The target is enterobactin synthase component D from Sulfitobacter: MENHVPQFFEPQGTPVPAVLVLDDLGEATPRAKTGAAKRAHIIRTAQRRLGVPEIPITSGSAGDPVWPKTHRGSLSHSGSKTVCLLAKGNEWDWGVDIEGYADTEAVQSISSEAMGTSERSILAQADDKGHFCALVFSGKESFFKAAFPRVGRVFGFEALRLLAAPSSGQMSFVTAIPLAPSLPRGTKVTVRYIQMQDAIITWTALQAVSRSSLAR

The starting nanobody, numbered sequentially along its chain, is: QVQLVESGGGLVQPGGSLRLSCAASGFSFGTAYMTWVRQAPGKGPEWIADIRHSNADNRDDSTKGRFTISRDNAKNTLYLQMTSLKPEDTALYYCTADPHSGFDGDLGFVYRGPGTQVTVSS

Predicted complex (target, then binder):
């Protein structure tokens, strides 16, 4: 039996102080069975580590966390792992994602459903296609989470295009369609990542927009 | 428009088999997080199984060995193969979809279909 001890990472390239907390329960849990207590625990752990108020975080009508003025973040779950990114202030919208490496079937699904022609050309040259697919898919998921507050709707993976092979803990993307007034086509997006033995964690941040800007 | 339409339910004798289908449209099916859920009269919803991609990152939660989840990305269809059916399996069965596979409770656009009735009686 393994001791349940959360891991802490200092995410690179964040515009404000932030923390990444990884909790691994050792047993795969379907997303529909992630308990409210487990979610509350990782959030409190992140709040404590970041030095912000330890307050309960509720869910909005879309299931999204409702953050206070003191901090914002993002959560993700894959298999036995849950990750929470938490950052000080309310000037940024965050997205975090955790994914296992893709097997052959997942490589096929991701390449056909989540990539365009230019991205598949980069994939063709990748030394480890499972690693590449996990990174790109996860990066697009992180962006979706960060962008959702201003976009307010589901949008497809074609909305973001990888510009070059991932390297040095980051991926460079560009928006391929207009998504919101603050996210026109051609907007550059940097997604950063950490690689672990059996999973990857990606994250990104977008500068938050005021409510008066959204009303435009 | 996201649409999910279940089929394949019906009346079956104990010990029988059924294969449920969930036809999907309006989203990127092959990378979506898909689930089968059932709800018996007077009970809350029970999550049976889930799948990401082609089972790459998730395990079928129907660990009793009788139900198997699968997907055919070419047909945009999710399946639940049920065997050794029991009266306790009588329920409305429906599929759910989150078009952003890997989204885990930070944001949730979970769509569900109207369901298909499975009735197991002797």
């Amino acid at each position: 039996m393994e001791n349940h001890v959360p891991q802490f990472f200092e995410p690179q390239g964040t515009p404000v102080p932030a923390v990444l907390v990884l909790d691994d329960l050792g047993e795969a849990t379907p997303r529909a069975k992630t308990g409210a207590a487990k979610r509350a625990h990782i959030i409190r752990t992140a709040q404590r580590r970041l030095g912000v108020p330890e307050i309960p975080i509720t869910s909005g009508s879309a299931g999204d966390p409702v953050w206070p003025k003191t901090h914002r973040g993002s959560l993700s779950h894959s298999g036995s792992k849950t990750v929470c990114l938490l950052a000080k202030g309310n000037e940024w919208d965050w997205g975090v994602d955790i994914e296992g490496y893709a097997d052959t079937e997942a490589v096929q699904s991701i390449s056909s459903e989540a990539m365009g022609t230019s991205e598949r050309s980069i994939l063709a040259q990748a030394d480890d296609k499972g690693h590449f697919c996990a990174l790109v898919f996860s990066g697009k998921e992180s962006f979706f989470k960060a962008a959702f507050p201003r976009v307010g709707r589901v949008f497809g993976f074609e909305a973001l295009r990888l510009l070059a092979a991932p390297s040095s803990g980051q991926m460079s993307f560009v928006t391929a369609i207009p998504l919101a007034p603050s996210l026109p086509r051609g907007t550059k997006v940097t997604v950063r990542y950490i690689q672990m033995q059996d999973a990857i964690i990606t994250w990104t941040a977008l500068q938050a927009v005021s409510r008066s800007s959204l009303a435009r | 428009q996201v649409q999910l339409v279940e089929s394949g339910g019906g009346l079956v004798q104990p010990g029988g088999s059924l294969r449920l289908s969930c036809a999907a449209s309006g989203f990127s099916f092959g990378t979506a997080y898909m689930t089968w859920v059932r709800q018996a009269p007077g009970k809350g919803p029970e999550w049976i199984a889930d799948i990401r991609h082609s089972n790459a990152d998730n395990r079928d939660d129907s660990t009793k060995g009788r139900f198997t989840i699968s997907r055919d990305n070419a047909k945009n269809t999710l399946y639940l193969q049920m065997t050794s059916l029991k009266p306790e399996d009588t329920a409305l069965y429906y599929c759910t979809a989150d078009p952003h596979s890997g989204f885990d409770g930070d944001l949730g656009f979970v769509y569900r279909g109207p369901g298909t009735q499975v009735t197991v009686s002797s």

All structures and binding effects described here come from prediction, and none has been measured.

The first variant of the starting binder carries T31K/H100W/F109M. In CDR1, T31 rests against target I110, E113 and F137. In CDR3, H100 hydrogen-bonds to target E141 and the F155 backbone beside F144 and F157, while binder F109 meets target F148 and V154. Together the substitutions are expected to hurt greatly, so the start remains the current lead. No reliable bound arrangement emerges, leaving the cause unresolved.

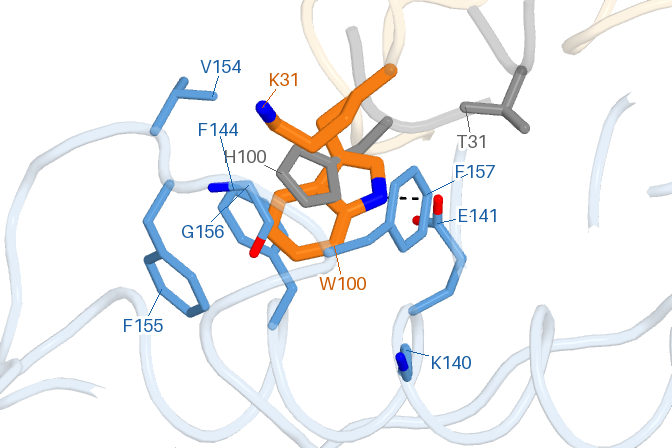
H100W and T31K are shown with old side chains in gray, new ones in orange and target residues, including E141, F144 and F157, in blue. Each close-up shows one of several predicted models, with close polar atoms joined by dashes; the description keeps to bonds found in a majority of the models.

G30H/H100L adds a side chain where the binder's glycine only grazes target S109 and E113, and replaces the histidine bonded to target E141. This pair is expected to hurt badly. The complex cannot be modelled with confidence, but leucine cannot make histidine's side-chain hydrogen bonds, which may be part of the cost.

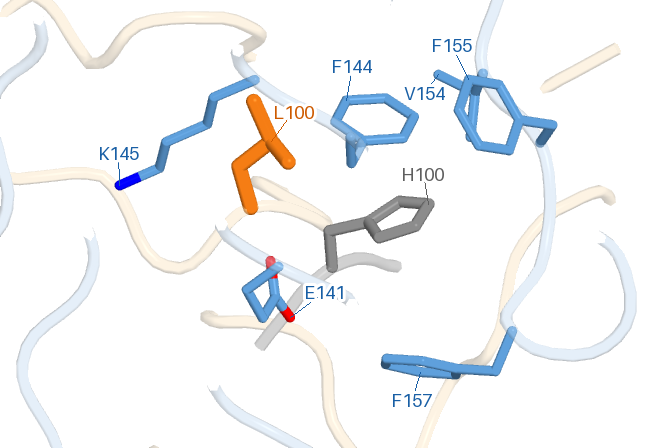
H100L appears with target E141, F144, F155 and F157.

F103H alters a CDR3 residue that leans on target K145 and bonds through its backbone to target R31. Predicted binding is essentially unchanged. The histidine lies against target H77, and binder D106 gains a salt bridge to target K145 as binder D98 loses its bridge to target R31. These exchanges may roughly cancel, and the substitution is not kept.

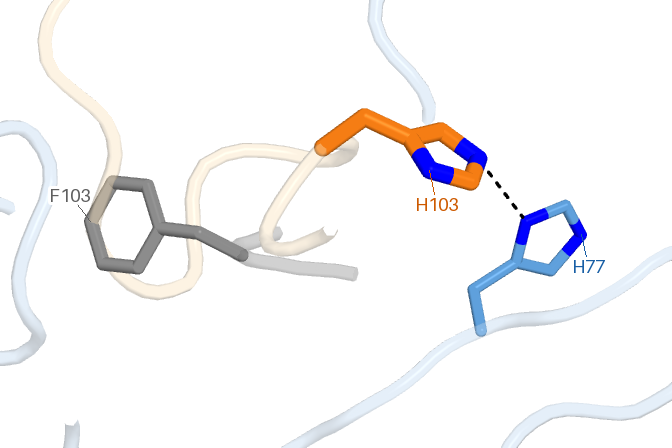
F103H is shown beside target H77, with the old binder laid onto the new pose.

F103Y adds a hydroxyl to the same ring beside target K145. It is expected neither to help nor to hurt, and the current lead stands. Tyrosine keeps the K145 contact without the bond to target R31, suggesting that this position accepts several kinds of aromatic ring.

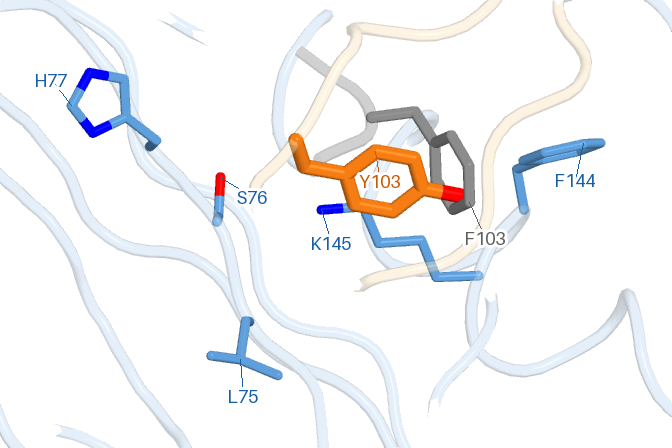
F103Y is shown near target H77, F144 and K145, with the old binder laid onto the new pose.

H100F/G105L replaces the histidine bonded to target E141 and F155, along with a CDR3 glycine that skims target R31. The combination is expected to hurt. F100 still lies against target E141 and F144 but makes no hydrogen bonds, while L105 reaches target K38, R39 and H77, among others. The added packing apparently fails to repay the lost polar bonds, although neither substitution is tested alone.

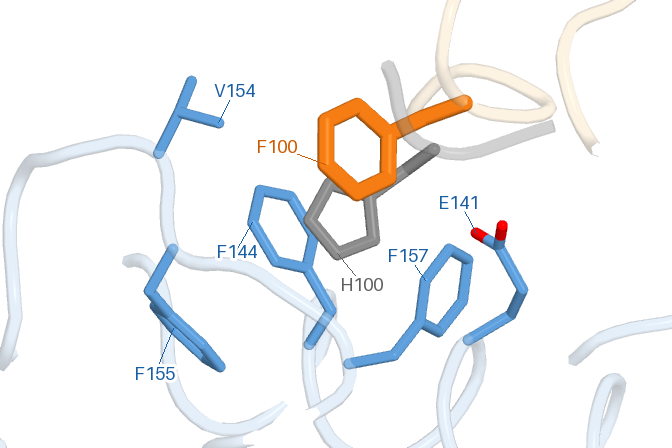
H100F is drawn among target E141, F144, V154, F155 and F157.

In H53L/S101E, the outgoing CDR2 histidine touches target A106, S109, I110 and F137, and the CDR3 serine touches target F137. This variant is expected to help and becomes the current lead. The binder shifts, with L53 against the nonpolar target residues A106 and I110, and E101 hydrogen-bonding to target S76, the H77 backbone and, through its own backbone, E141. Binder F103 also gains target G63, D64 and F148. These matches plausibly outweigh placing E101 near the acidic target residues D97 and E99, but the credit cannot be divided between the substitutions.

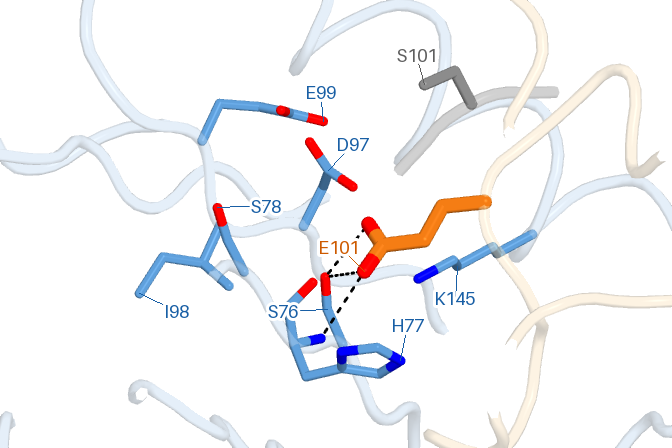
S101E is shown with target S76, H77, D97, E99 and K145, the old binder laid onto the new pose.

T31L puts a larger, nonpolar side chain where threonine meets target I110 and F137. No appreciable change in binding is expected, and threonine stays. Leucine extends to target S109, E113, A114 and F157, while binder D104 loses its salt bridge to target R39, perhaps offsetting the wider contact.

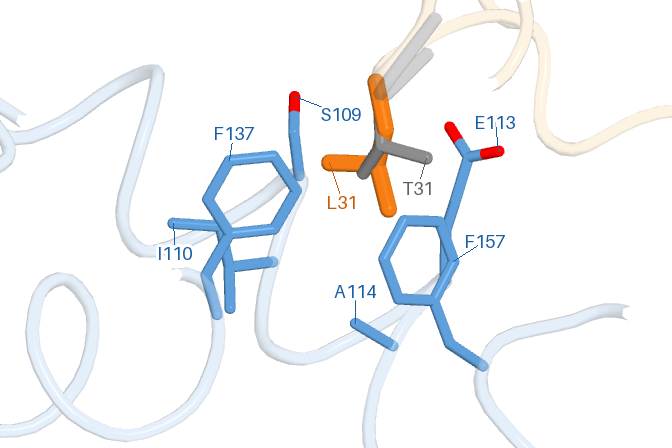
T31L appears with target I110, E113, F137 and F157.

S28A removes a CDR1 hydroxyl that only brushes target E113 in the current lead. The expected effect is neutral, so serine is retained. Alanine settles against E113, and the backbones of binder G30 and T31 bond to that glutamate. The hydroxyl seems dispensable here.

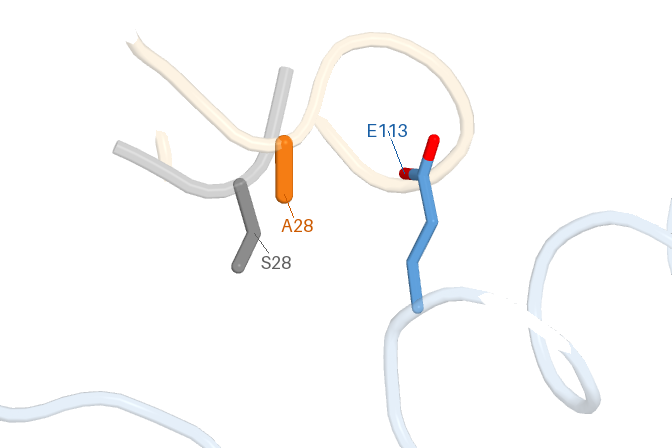
S28A is drawn beside target E113.

T31F/S54D/D104E changes every CDR. T31 contacts target I110 and F137, S54 hydrogen-bonds to target D103 beside E105, and D104 pairs with target R39 and bonds to target S59. The set is expected to hurt severely, and no dependable pose is found. Crowding by F31 or repulsion between D54 and the acidic target patch could contribute, but neither is established.

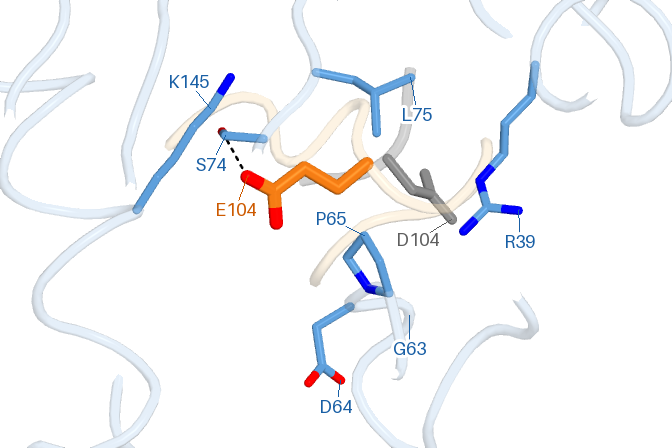
D104E is shown with target R39, P65, L75 and K145.

L53N swaps the leucine lying on target A106 and I110 for a polar residue of similar size. The substitution is expected to hurt. Asparagine keeps the A106 contact but loses I110, and a new bond from binder E101 to target H77 does not make up the difference. This helical patch probably prefers a nonpolar partner.

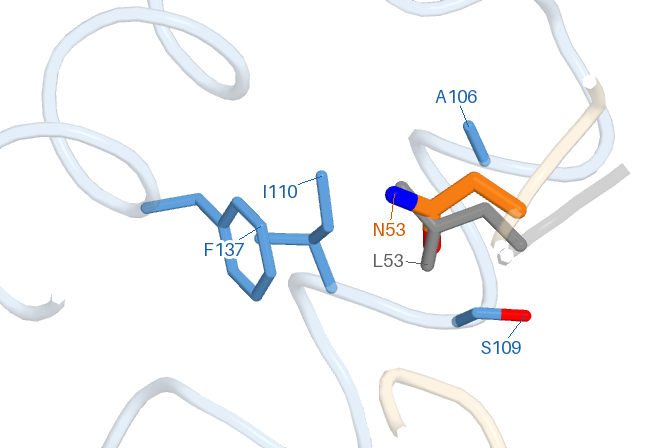
L53N appears with target A106, S109, I110 and F137.

T31K/E101L replaces the threonine against target I110 and F137 and the glutamate bonded to target S76 and H77. The pair is expected to hurt greatly. With no trustworthy model of the complex, the reasons are conjectural: lysine brings charge to a partly nonpolar site, and leucine cannot reproduce the glutamate's side-chain bonds.

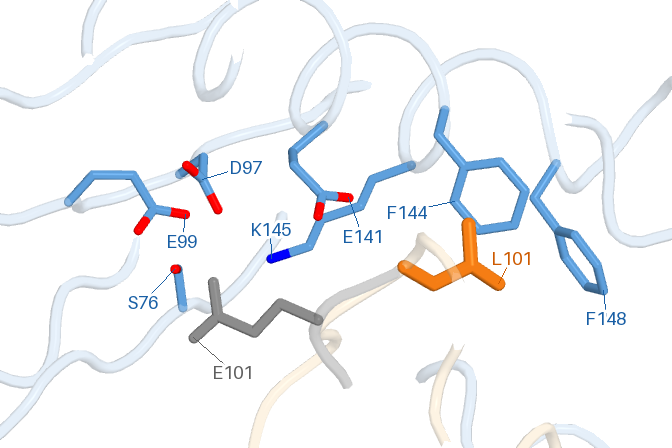
E101L is shown near target S76, D97, E99 and K145, with the variant laid onto the earlier design's pose.

D57M changes a CDR2 aspartate that has no persistent target partner. Binding is expected to stay about level, and the current lead is unchanged. Methionine reaches target A28, and binder D106 forms a salt bridge with target R39. The contacts do not explain why these additions bring no benefit.

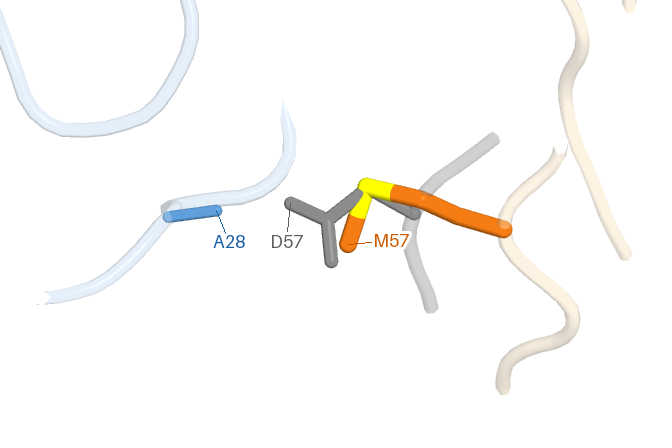
D57M is drawn beside target A28.

P99K exchanges a rigid CDR3 proline, which touches target V154, for a flexible lysine. This lone substitution is expected to help greatly, and it joins H53L/S101E in the current lead. Lysine lies along target V154 and G156, and the binder shifts so that its G30 and T31 backbones bond to target E113 and its E101 moves away from target E99. Because K99 forms no salt bridge with the target, the gain may come from its longer reach and a freer loop that lets the whole binder settle better.

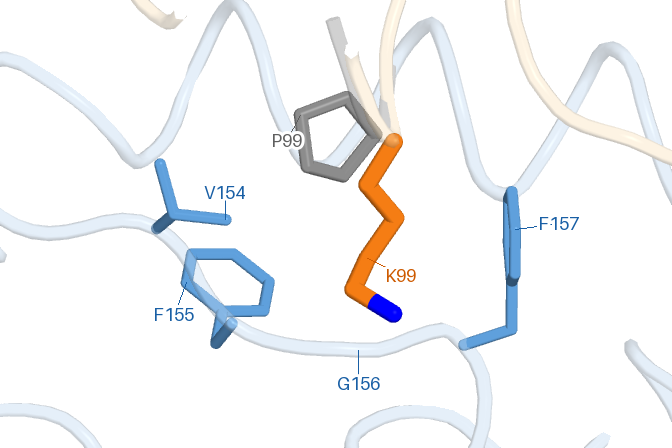
P99K appears with target V154, F155, G156 and F157.

F29V/E101H alters a CDR1 residue in marginal contact with target E113, together with the glutamate that now bonds to target S76 and H77 and pairs with target K145. The variant is expected to hurt badly. H101 merely rests on H77, V29 has no lasting contact, and binder G30 and T31 lose their bonds to E113. Both the missing carboxylate and a disturbed CDR1 are plausible causes.

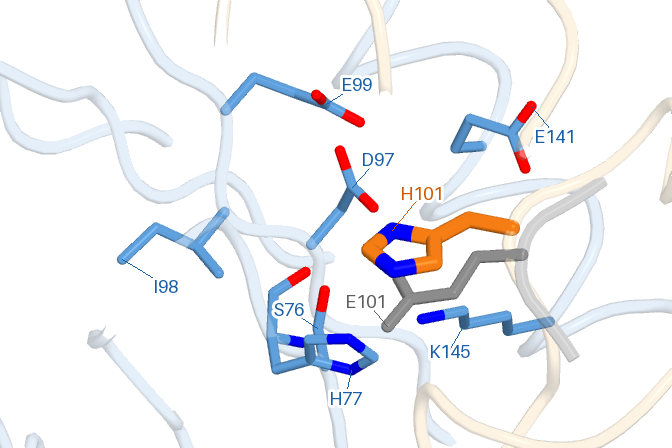
E101H is shown with target S76, H77, D97 and K145.

N55T/D98A/L107S involves a CDR2 asparagine that skims target S78, G79, E99 and G100, a CDR3 aspartate without a regular target partner, and a CDR3 leucine that grazes target A62 and G63. The combination is expected to help, and all three substitutions enter the current lead. T55 and S107 make only glancing contacts and A98 no steady one, but binder F103 gains target F144 and F148. The benefit may therefore be indirect, through the seating of CDR3, and cannot be assigned to any one substitution.

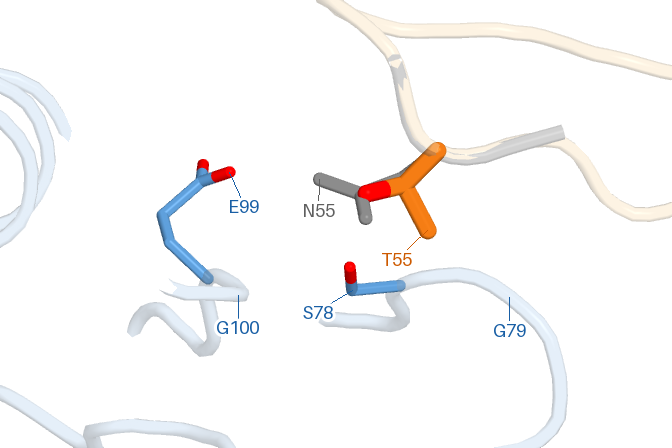
N55T is drawn with target S78, G79, E99 and G100.

D57Y/K99P/S107L replaces an aspartate now paired with target K38, the lysine along target V154 and G156, and the serine at the edge of target S61 and A62. These changes are expected to hurt. The binder moves, bringing Y57 to target A28 and L107 to target A32, while P99 scarcely reaches the target and binder G30 loses its bond to target E113. The result fits the earlier preference for lysine over proline, though the lost salt bridge may also matter.

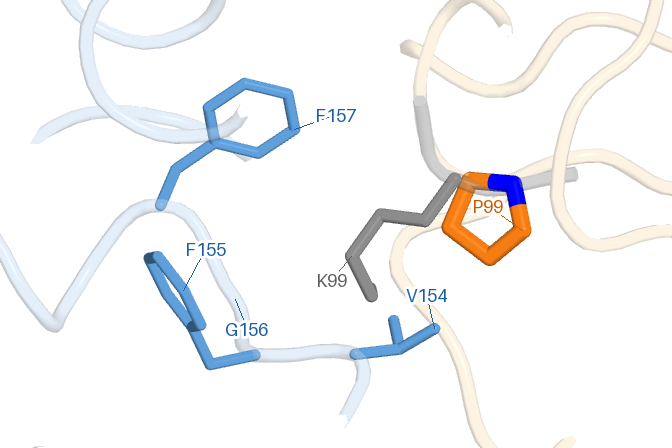
K99P appears with target V154, F155, G156 and F157.

A56L/H100L/F109A changes a CDR2 alanine just touching target G79, the histidine bonded to target E141 and F155, and the phenylalanine against target A62, F148 and V154. Together they are expected to hurt severely. In the shifted complex, L100 retains only target F144, neither L56 nor A109 holds a contact, and binder F103 leaves target F144 and F148. Losing polar bonds and aromatic packing at once probably accounts for the decline.

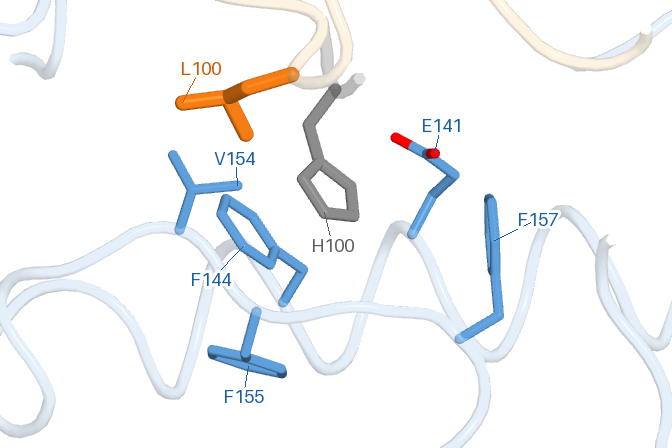
H100L is shown among target E141, F144, V154, F155 and F157.

The best design overall carries H53L/N55T/D98A/P99K/S101E/L107S. Its interface is modelled with confidence, and it is predicted to bind far better than the start. Its sequence is: QVQLVESGGGLVQPGGSLRLSCAASGFSFGTAYMTWVRQAPGKGPEWIADIRLSTADNRDDSTKGRFTISRDNAKNTLYLQMTSLKPEDTALYYCTAAKHEGFDGDSGFVYRGPGTQVTVSS

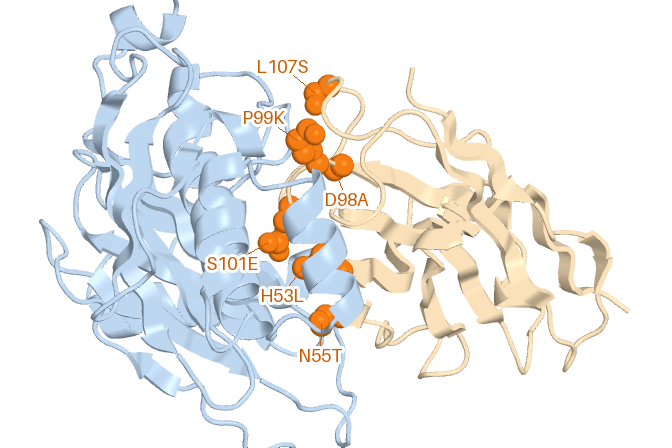
The final complex shows the target in pale blue and the binder in pale orange, with side chains that differ from the start as orange spheres.

The predictions favor a binder whose CDR3 combines polar bonds with aromatic packing. Lysine at 99, along target V154 and G156, is the clearest individual gain. Histidine at 100 bonds to target E141 and the F155 backbone amid aromatic neighbors, and glutamate at 101 engages target S76, H77 and K145. Every variant replacing H100 or E101 fares worse, although each also carries other substitutions. Phenylalanines at 103 and 109 together cover target A62, F144, F148 and V154, with histidine or tyrosine tolerated at 103 in the starting design.

Outside CDR3, the predictions favor a nonpolar residue such as leucine at 53, facing target A106 and I110, and a CDR1 placed to bond with target E113. Threonine at 31 suffices, leucine there adds nothing, and lysine and phenylalanine appear only in combinations that fare much worse. The choices to avoid are proline at 99, asparagine at 53 and, with less certainty, any side chain that gives up the polar bonds at 100 or 101. Extra contact alone, as with leucine at 31 or methionine at 57, is not enough to improve predicted binding.